Researcher: The target is a Crp/Fnr family transcriptional regulator from Pseudomonadota.

Target sequence: MAATPCATCPLRSQPLFKTNTAEEIEFIAGMRRGNLKYPAGAQILSQGDDDSDLYTLFSGWAFRFKELEDGRRQILNILMPGDFMGFHIAPQTGAPYGIECLTDVEVCVFPRRRLWDLFRNHPSLAYDITWLTAHEEGIVDDNLLSVGQRSGVERVATIVLAVYKRARQLDLVRDNRLDFPLTQSHIADMLGMSLIHTNRVLRRLHRDGVFTLARKKLQVHDTRALRSLAAWAEAPVPKRPLI

Starting minibinder sequence: MKVTEEKKSYFYRAQITEKKYYDVYELGEGLKIHLIRIIGGRKRYRKVAADETEEVREALRALRAFMAQ

Modeller: All structures and changes in binding here are predictions, not measurements.

Researcher: With the starting binder as the template, what does Y45R in its fifth strand do?

Modeller: Predicted affinity is far lower. In the template, the binder's Tyr45 rests against the target's Gln43, hydrogen-bonds to the backbone of Gly41 and makes a backbone hydrogen bond with Ser46. With arginine, the model cannot place the binder reliably. A flexible, charged chain is probably a poor substitute for a flat ring here.

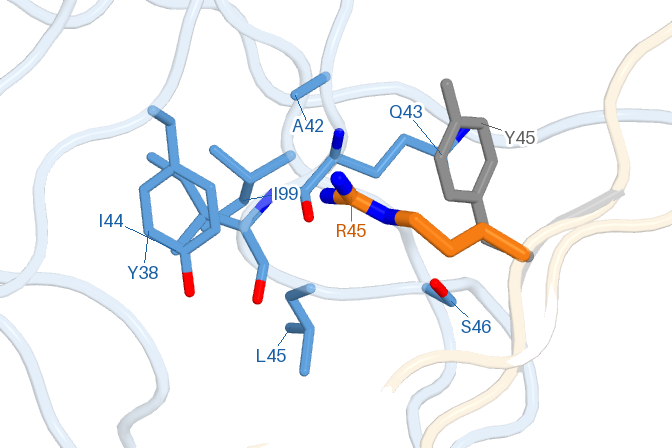
Y45R laid onto the template's pose, with the old side chain gray, the new one orange and target residues, including Ala42, Gln43 and Ser46, blue. Dashes in these pictures mark polar contacts in a single prediction; the discussion ignores those that don't recur across predictions.

Researcher: What about Y25E, in the third strand?

Modeller: This design is much less likely to bind, by the model. The binder's Tyr25 lies against the target's Leu36 and Tyr38, and no dependable complex emerges with glutamate. I infer that this nonpolar patch needs covering, which suits a ring better than a carboxylate that would have to shed water.

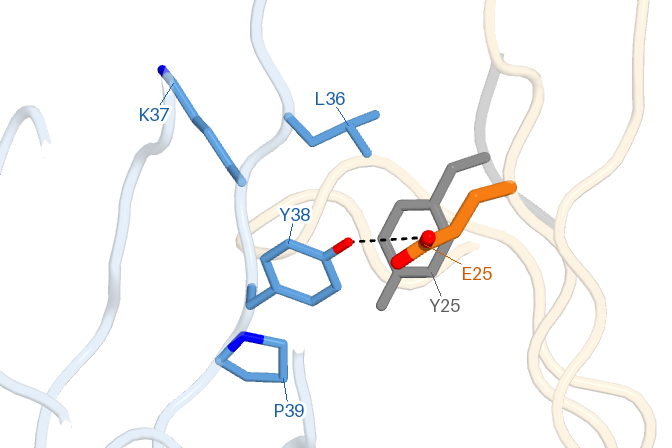
Y25E beside the target's Leu36, Lys37, Tyr38 and Pro39.

Researcher: And S9H, in a binder loop?

Modeller: It is predicted to bind more tightly, and becomes the template. Ser9 touches only the target's Lys37, whereas histidine also reaches Tyr38, Pro39 and Asp104, hydrogen-bonding to the aspartate. The larger polar ring seems to fill space that serine leaves empty. Elsewhere, the binder's His34 settles against the target's Tyr38 and hydrogen-bonds to it, which may contribute.

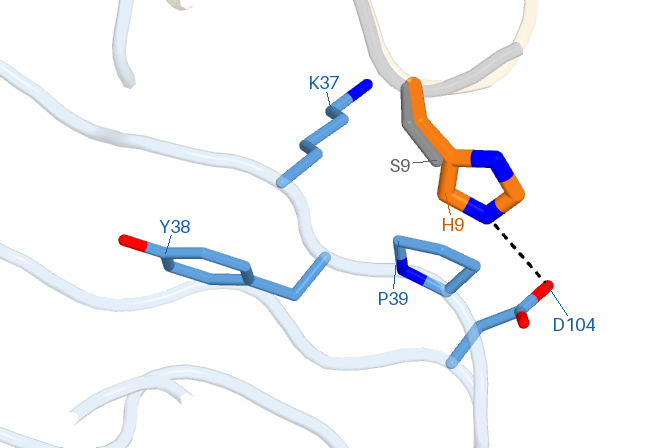
S9H with the target's Lys37, Tyr38, Pro39 and Asp104.

Researcher: How does K47L, in the fifth strand, compare with this template?

Modeller: It is predicted to weaken binding greatly. The binder's Lys47 forms a salt bridge with the target's Asp51 and a backbone hydrogen bond with Asp49. The leucine design has no trustworthy placement, plausibly because it offers an acidic loop a greasy side chain in place of a complementary charge.

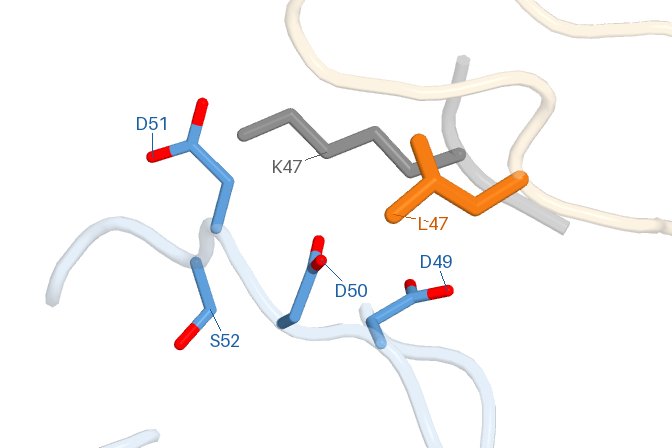
K47L laid onto the template's pose, near the target's Asp49, Asp50, Asp51 and Ser52.

Researcher: Suppose H9K and Y45L come together.

Modeller: Predicted affinity falls steeply, and the binder's position becomes uncertain. The pair removes both the histidine that hydrogen-bonds to the target's Asp104 and the tyrosine that lies over its Ala42 and Gln43. Lysine could in principle pair with aspartate, and leucine is hydrophobic, but neither has a ring's shape. I cannot divide the loss between them.

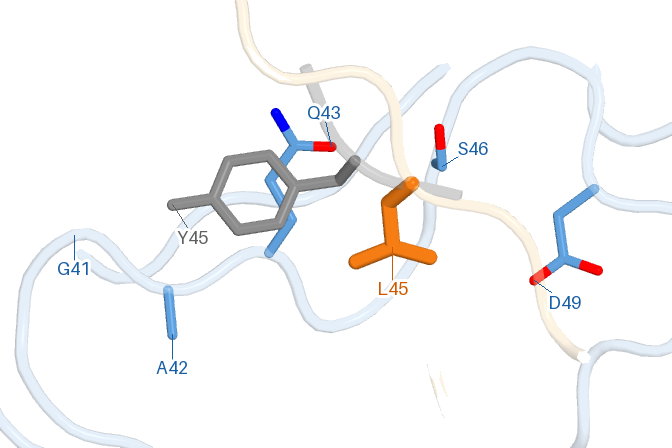
Y45L, from the double mutation, with the target's Gly41, Ala42, Gln43 and Ser46.

Researcher: What happens with L27F, in the third strand?

Modeller: The design is predicted to bind far more weakly. The binder's Leu27 nestles among the target's Arg33, Gly34, Leu36 and Val109. Phenylalanine is also hydrophobic, yet gives no convincing bound arrangement, which suggests that this spot cannot take a larger, rigid ring.

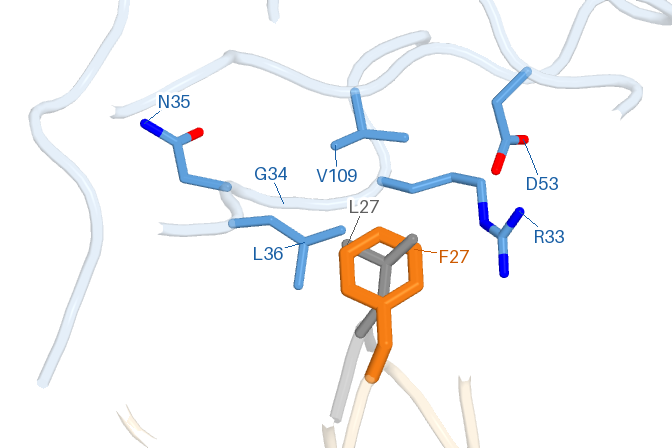
L27F among the target's Arg33, Gly34, Leu36 and Val109.

Researcher: How does Y25W fare?

Modeller: Predicted affinity is about the same, so the template keeps tyrosine. Tryptophan still covers the target's Leu36 and Tyr38 and adds a hydrogen bond to the backbone of Lys37, while the binder's His34 loses its hydrogen bond to Tyr38. These may offset each other. Set beside the glutamate design, this points to aromatic cover as what matters.

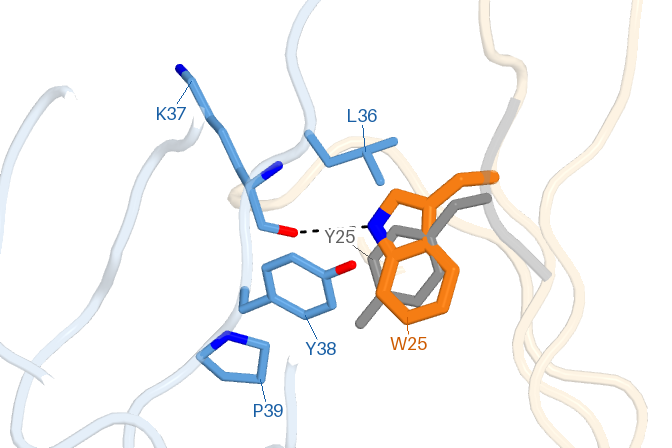
Y25W alongside the target's Leu36, Lys37 and Tyr38.

Researcher: And L27Q?

Modeller: By the model, binding is much less likely. Glutamine is near leucine in size, but would bring a polar amide to the target's nonpolar Leu36 and Val109, and the binder finds no settled position. Together with the phenylalanine result, that suggests the site selects for both shape and hydrophobicity.

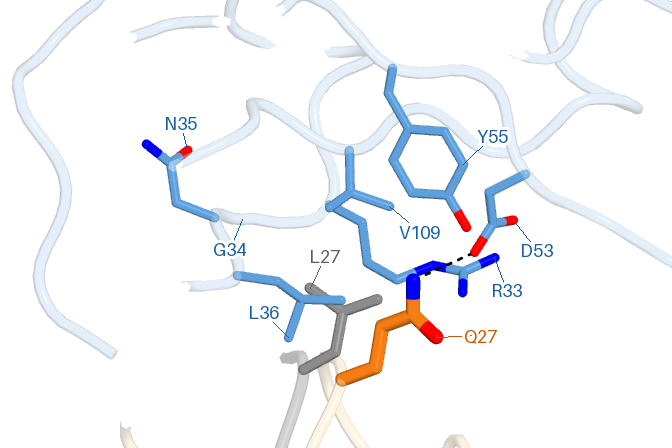
L27Q with target residues including Arg33, Leu36, Tyr55 and Val109.

Researcher: What does F11V do in the second strand?

Modeller: It lowers predicted affinity sharply. The binder's Phe11 sits against the target's Pro39, and aromatic faces often pair well with proline rings. Valine is probably too short to do the same, though the modelled complex is too uncertain to show its contacts.

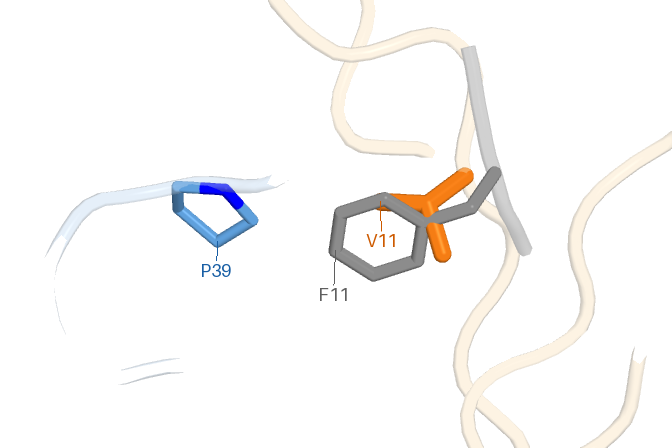
F11V next to the target's Pro39.

Researcher: What about K47R?

Modeller: Predicted affinity is higher, and Arg47 joins His9 in the template. Arginine keeps the backbone hydrogen bond to the target's Asp49 and the salt bridge with Asp51, and also bridges to Asp53. Its broad charged group apparently spans these acids well enough to offset lying near the target's positive Arg33. A salt bridge also appears between the binder's Arg42 and the target's Glu67.

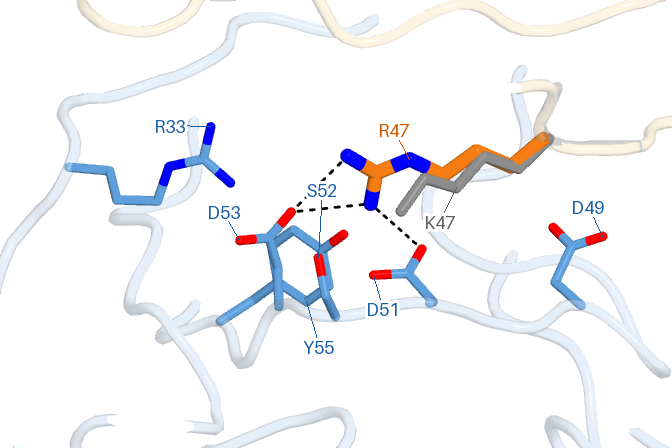
K47R with the target's Arg33, Asp49, Asp51 and Asp53.

Researcher: How does L27P affect that template?

Modeller: Far weaker binding is predicted, with no credible docked structure. Proline would lack leucine's reach toward the target's Leu36 and Val109. It also has no backbone amide hydrogen and could disturb the binder's strand here, so either effect may be responsible.

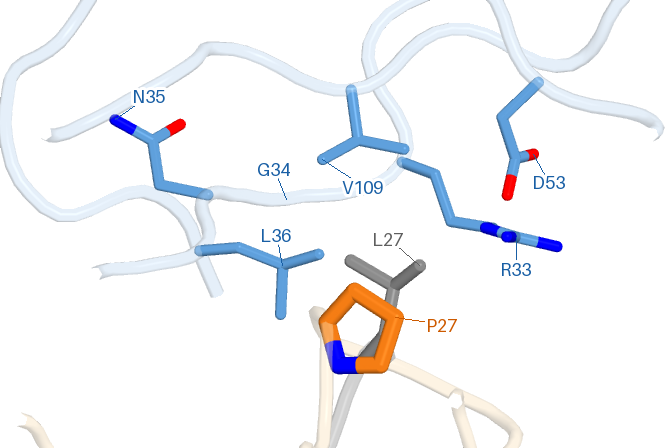
L27P near the target's Arg33, Gly34, Leu36 and Val109.

Researcher: And the neighbouring mutation, E26D?

Modeller: That design is much less likely to bind, by the model. The binder's Glu26 only grazes the target's Leu36, and aspartate makes no lasting contact, so the effect looks indirect. The binder's Leu27 loses touch with the target's Gly34, its Lys32 leaves Leu36, and its His34 loses the hydrogen bond to Tyr38. A new salt bridge from binder Glu29 to target Arg113 evidently does not compensate. Aspartate generally suits strands poorly and may shift this one.

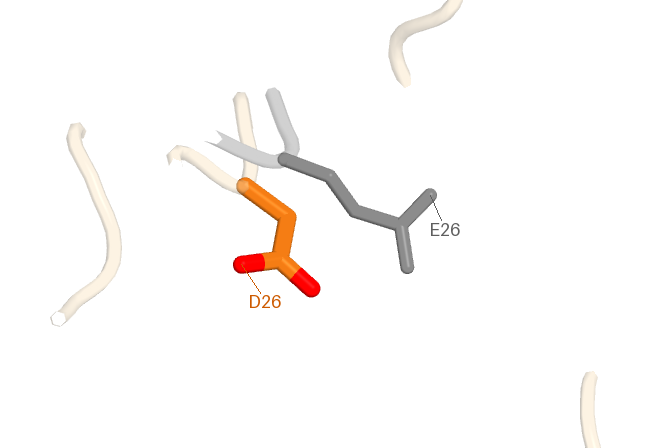
E26D, with no target residue close enough to be drawn.

Researcher: What comes of combining Y25F and Y45H?

Modeller: The pair is predicted to weaken binding greatly. Phe25 keeps tyrosine's contacts with the target's Leu36 and Tyr38. His45 touches and hydrogen-bonds to the target's Ser46, but gives up Gly41, Ala42 and Gln43. The binder's Tyr10 and Lys32 also lose contact with the target's Met1 and Leu36, respectively. Position 45 looks the likelier cause, but neither mutation is tested alone.

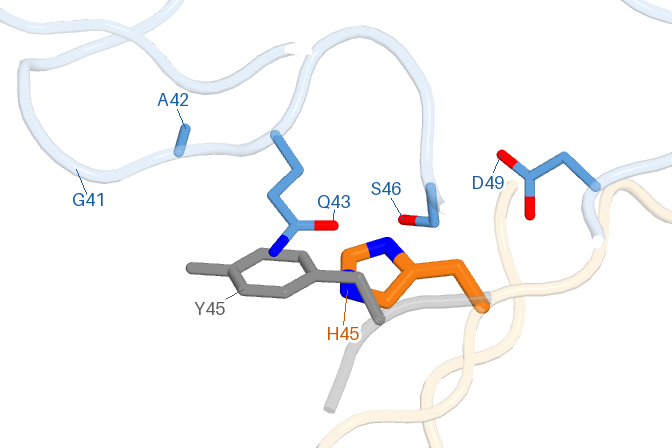
Y45H, from the double mutation, with the target's Gly41, Ala42, Gln43 and Ser46.

Researcher: What about Y10D, in the second strand?

Modeller: Predicted binding is essentially unchanged, and the template stays. The binder's Tyr10 leans on the target's Met1 and Lys37. Aspartate exchanges that contact for a salt bridge with Lys37, while the binder's Lys32 slips off the target's Leu36. The charge pairing seems only to repay the lost surface contact.

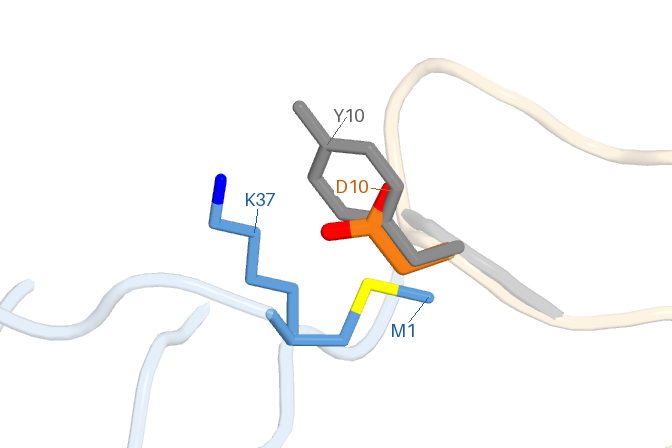
Y10D with the target's Met1 and Lys37.

Researcher: And Y10E?

Modeller: This design is predicted to bind more tightly, so Glu10 enters the template. Glutamate also gives up the target's Met1, but it both forms the salt bridge with Lys37 and stays nestled against that residue. Being a methylene longer than aspartate probably lets it do both.

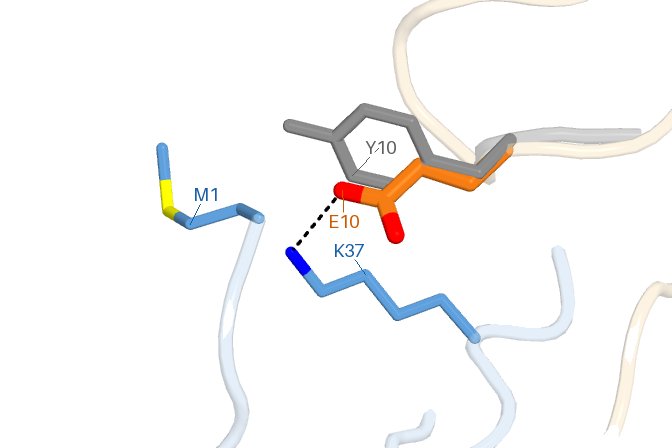
Y10E with the target's Met1 and Lys37.

Researcher: What do E26P in the third strand and L63V in the helix do together?

Modeller: They are predicted to strengthen binding, and both are carried forward. Pro26 merely brushes the target's Leu36, as glutamate does, and binder position 63 has no persistent target contact with either side chain. The binder's Arg47 gains a hydrogen bond to the target's Tyr55, but the mutated residues' own contacts do not explain the result. Proline might stiffen the backbone usefully, though neither mutation can be credited separately.

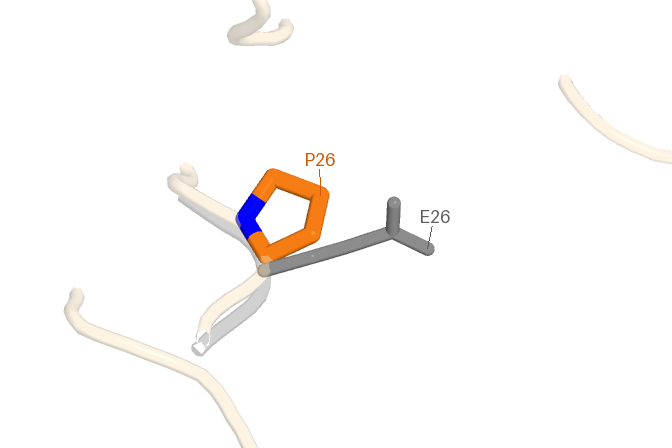
E26P, from the double mutation, with no target residue near enough to show.

Researcher: How does Y45W compare?

Modeller: Predicted affinity stays about level, and the template retains Tyr45. Tryptophan still lies over the target's Ala42 and Gln43, with a backbone hydrogen bond to Ser46 in place of the bond to Gly41. Meanwhile, the binder's Lys32 trades its hydrogen bonds to the target's Tyr38 and Ile44 for a salt bridge with Asp53, and replaces the binder's Arg47 in lying near the target's Arg33. A large aromatic face seems to matter more at position 45 than the particular bond to Gly41.

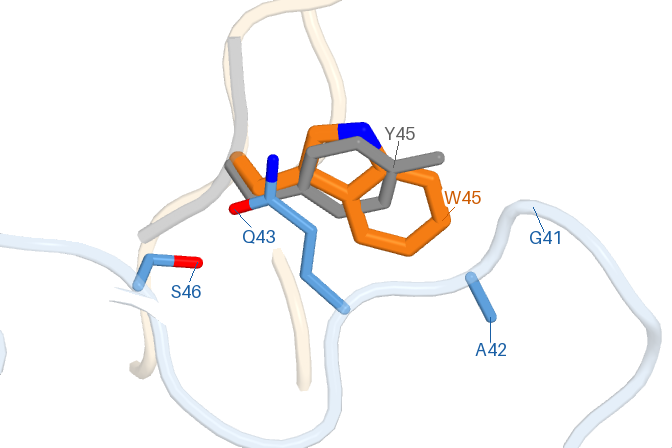
Y45W with the target's Gly41, Ala42, Gln43 and Ser46.

Researcher: And K32R, in the fourth strand?

Modeller: It is about as likely to bind, by the model, so lysine stays. Both side chains touch the target's Leu36 and hydrogen-bond to Tyr38 and Tyr55. Arginine bridges to Asp53 instead of Asp51 and rests on Tyr55, but loses the bond to the backbone of Ile44 and approaches the positive Arg33. The binder's Arg47 also loses its hydrogen bond to Tyr55. Gains and losses appear to cancel.

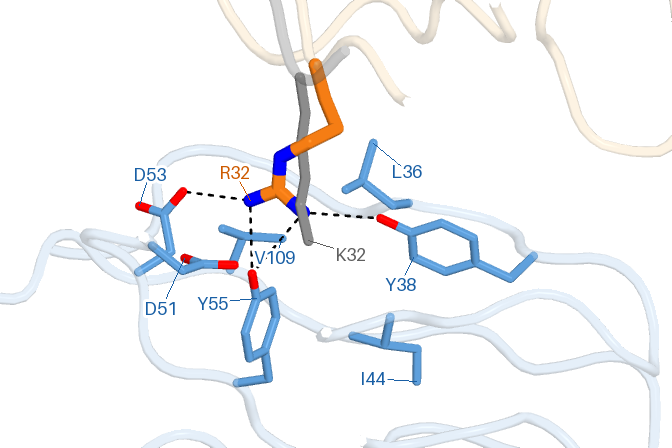
K32R amid the target's Leu36, Tyr38, Ile44, Asp51, Asp53 and Tyr55.

Researcher: Which design is best overall?

Modeller: The one carrying S9H, Y10E, E26P, K47R and L63V. Its predicted affinity is far higher than the starting binder's, and its interface is modelled with confidence.

Its sequence is: MKVTEEKKHEFYRAQITEKKYYDVYPLGEGLKIHLIRIIGGRKRYRRVAADETEEVREALRAVRAFMAQ

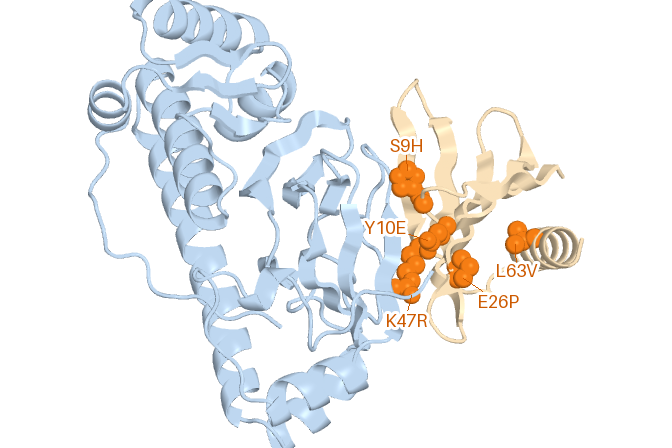
The whole final complex, with the target pale blue, the binder pale orange and the side chains that differ from the start as orange spheres.

Researcher: What does this target want from a binder?

Modeller: The predictions favor close nonpolar contact, supported by matched charges. The binder's Leu27 fits by the target's Leu36 and Val109, and its Phe11 covers Pro39. Tyrosine or tryptophan serves at binder position 25, over the target's Leu36 and Tyr38, and at position 45, over Ala42 and Gln43.

Among polar binder residues, they favor Arg47 facing the target's Asp51 and Asp53, Glu10 along Lys37, His9 reaching Asp104, and lysine or arginine at position 32. Pro26 and Val63 are favored as a pair, for unclear reasons.

They argue against an aromatic ring, an amide or proline at binder position 27, glutamate at 25, aspartate at 26, valine at 11, arginine at 45 and leucine at 47. Leucine or histidine at 45 and lysine at 9 are suspect too, though each appears only alongside another mutation.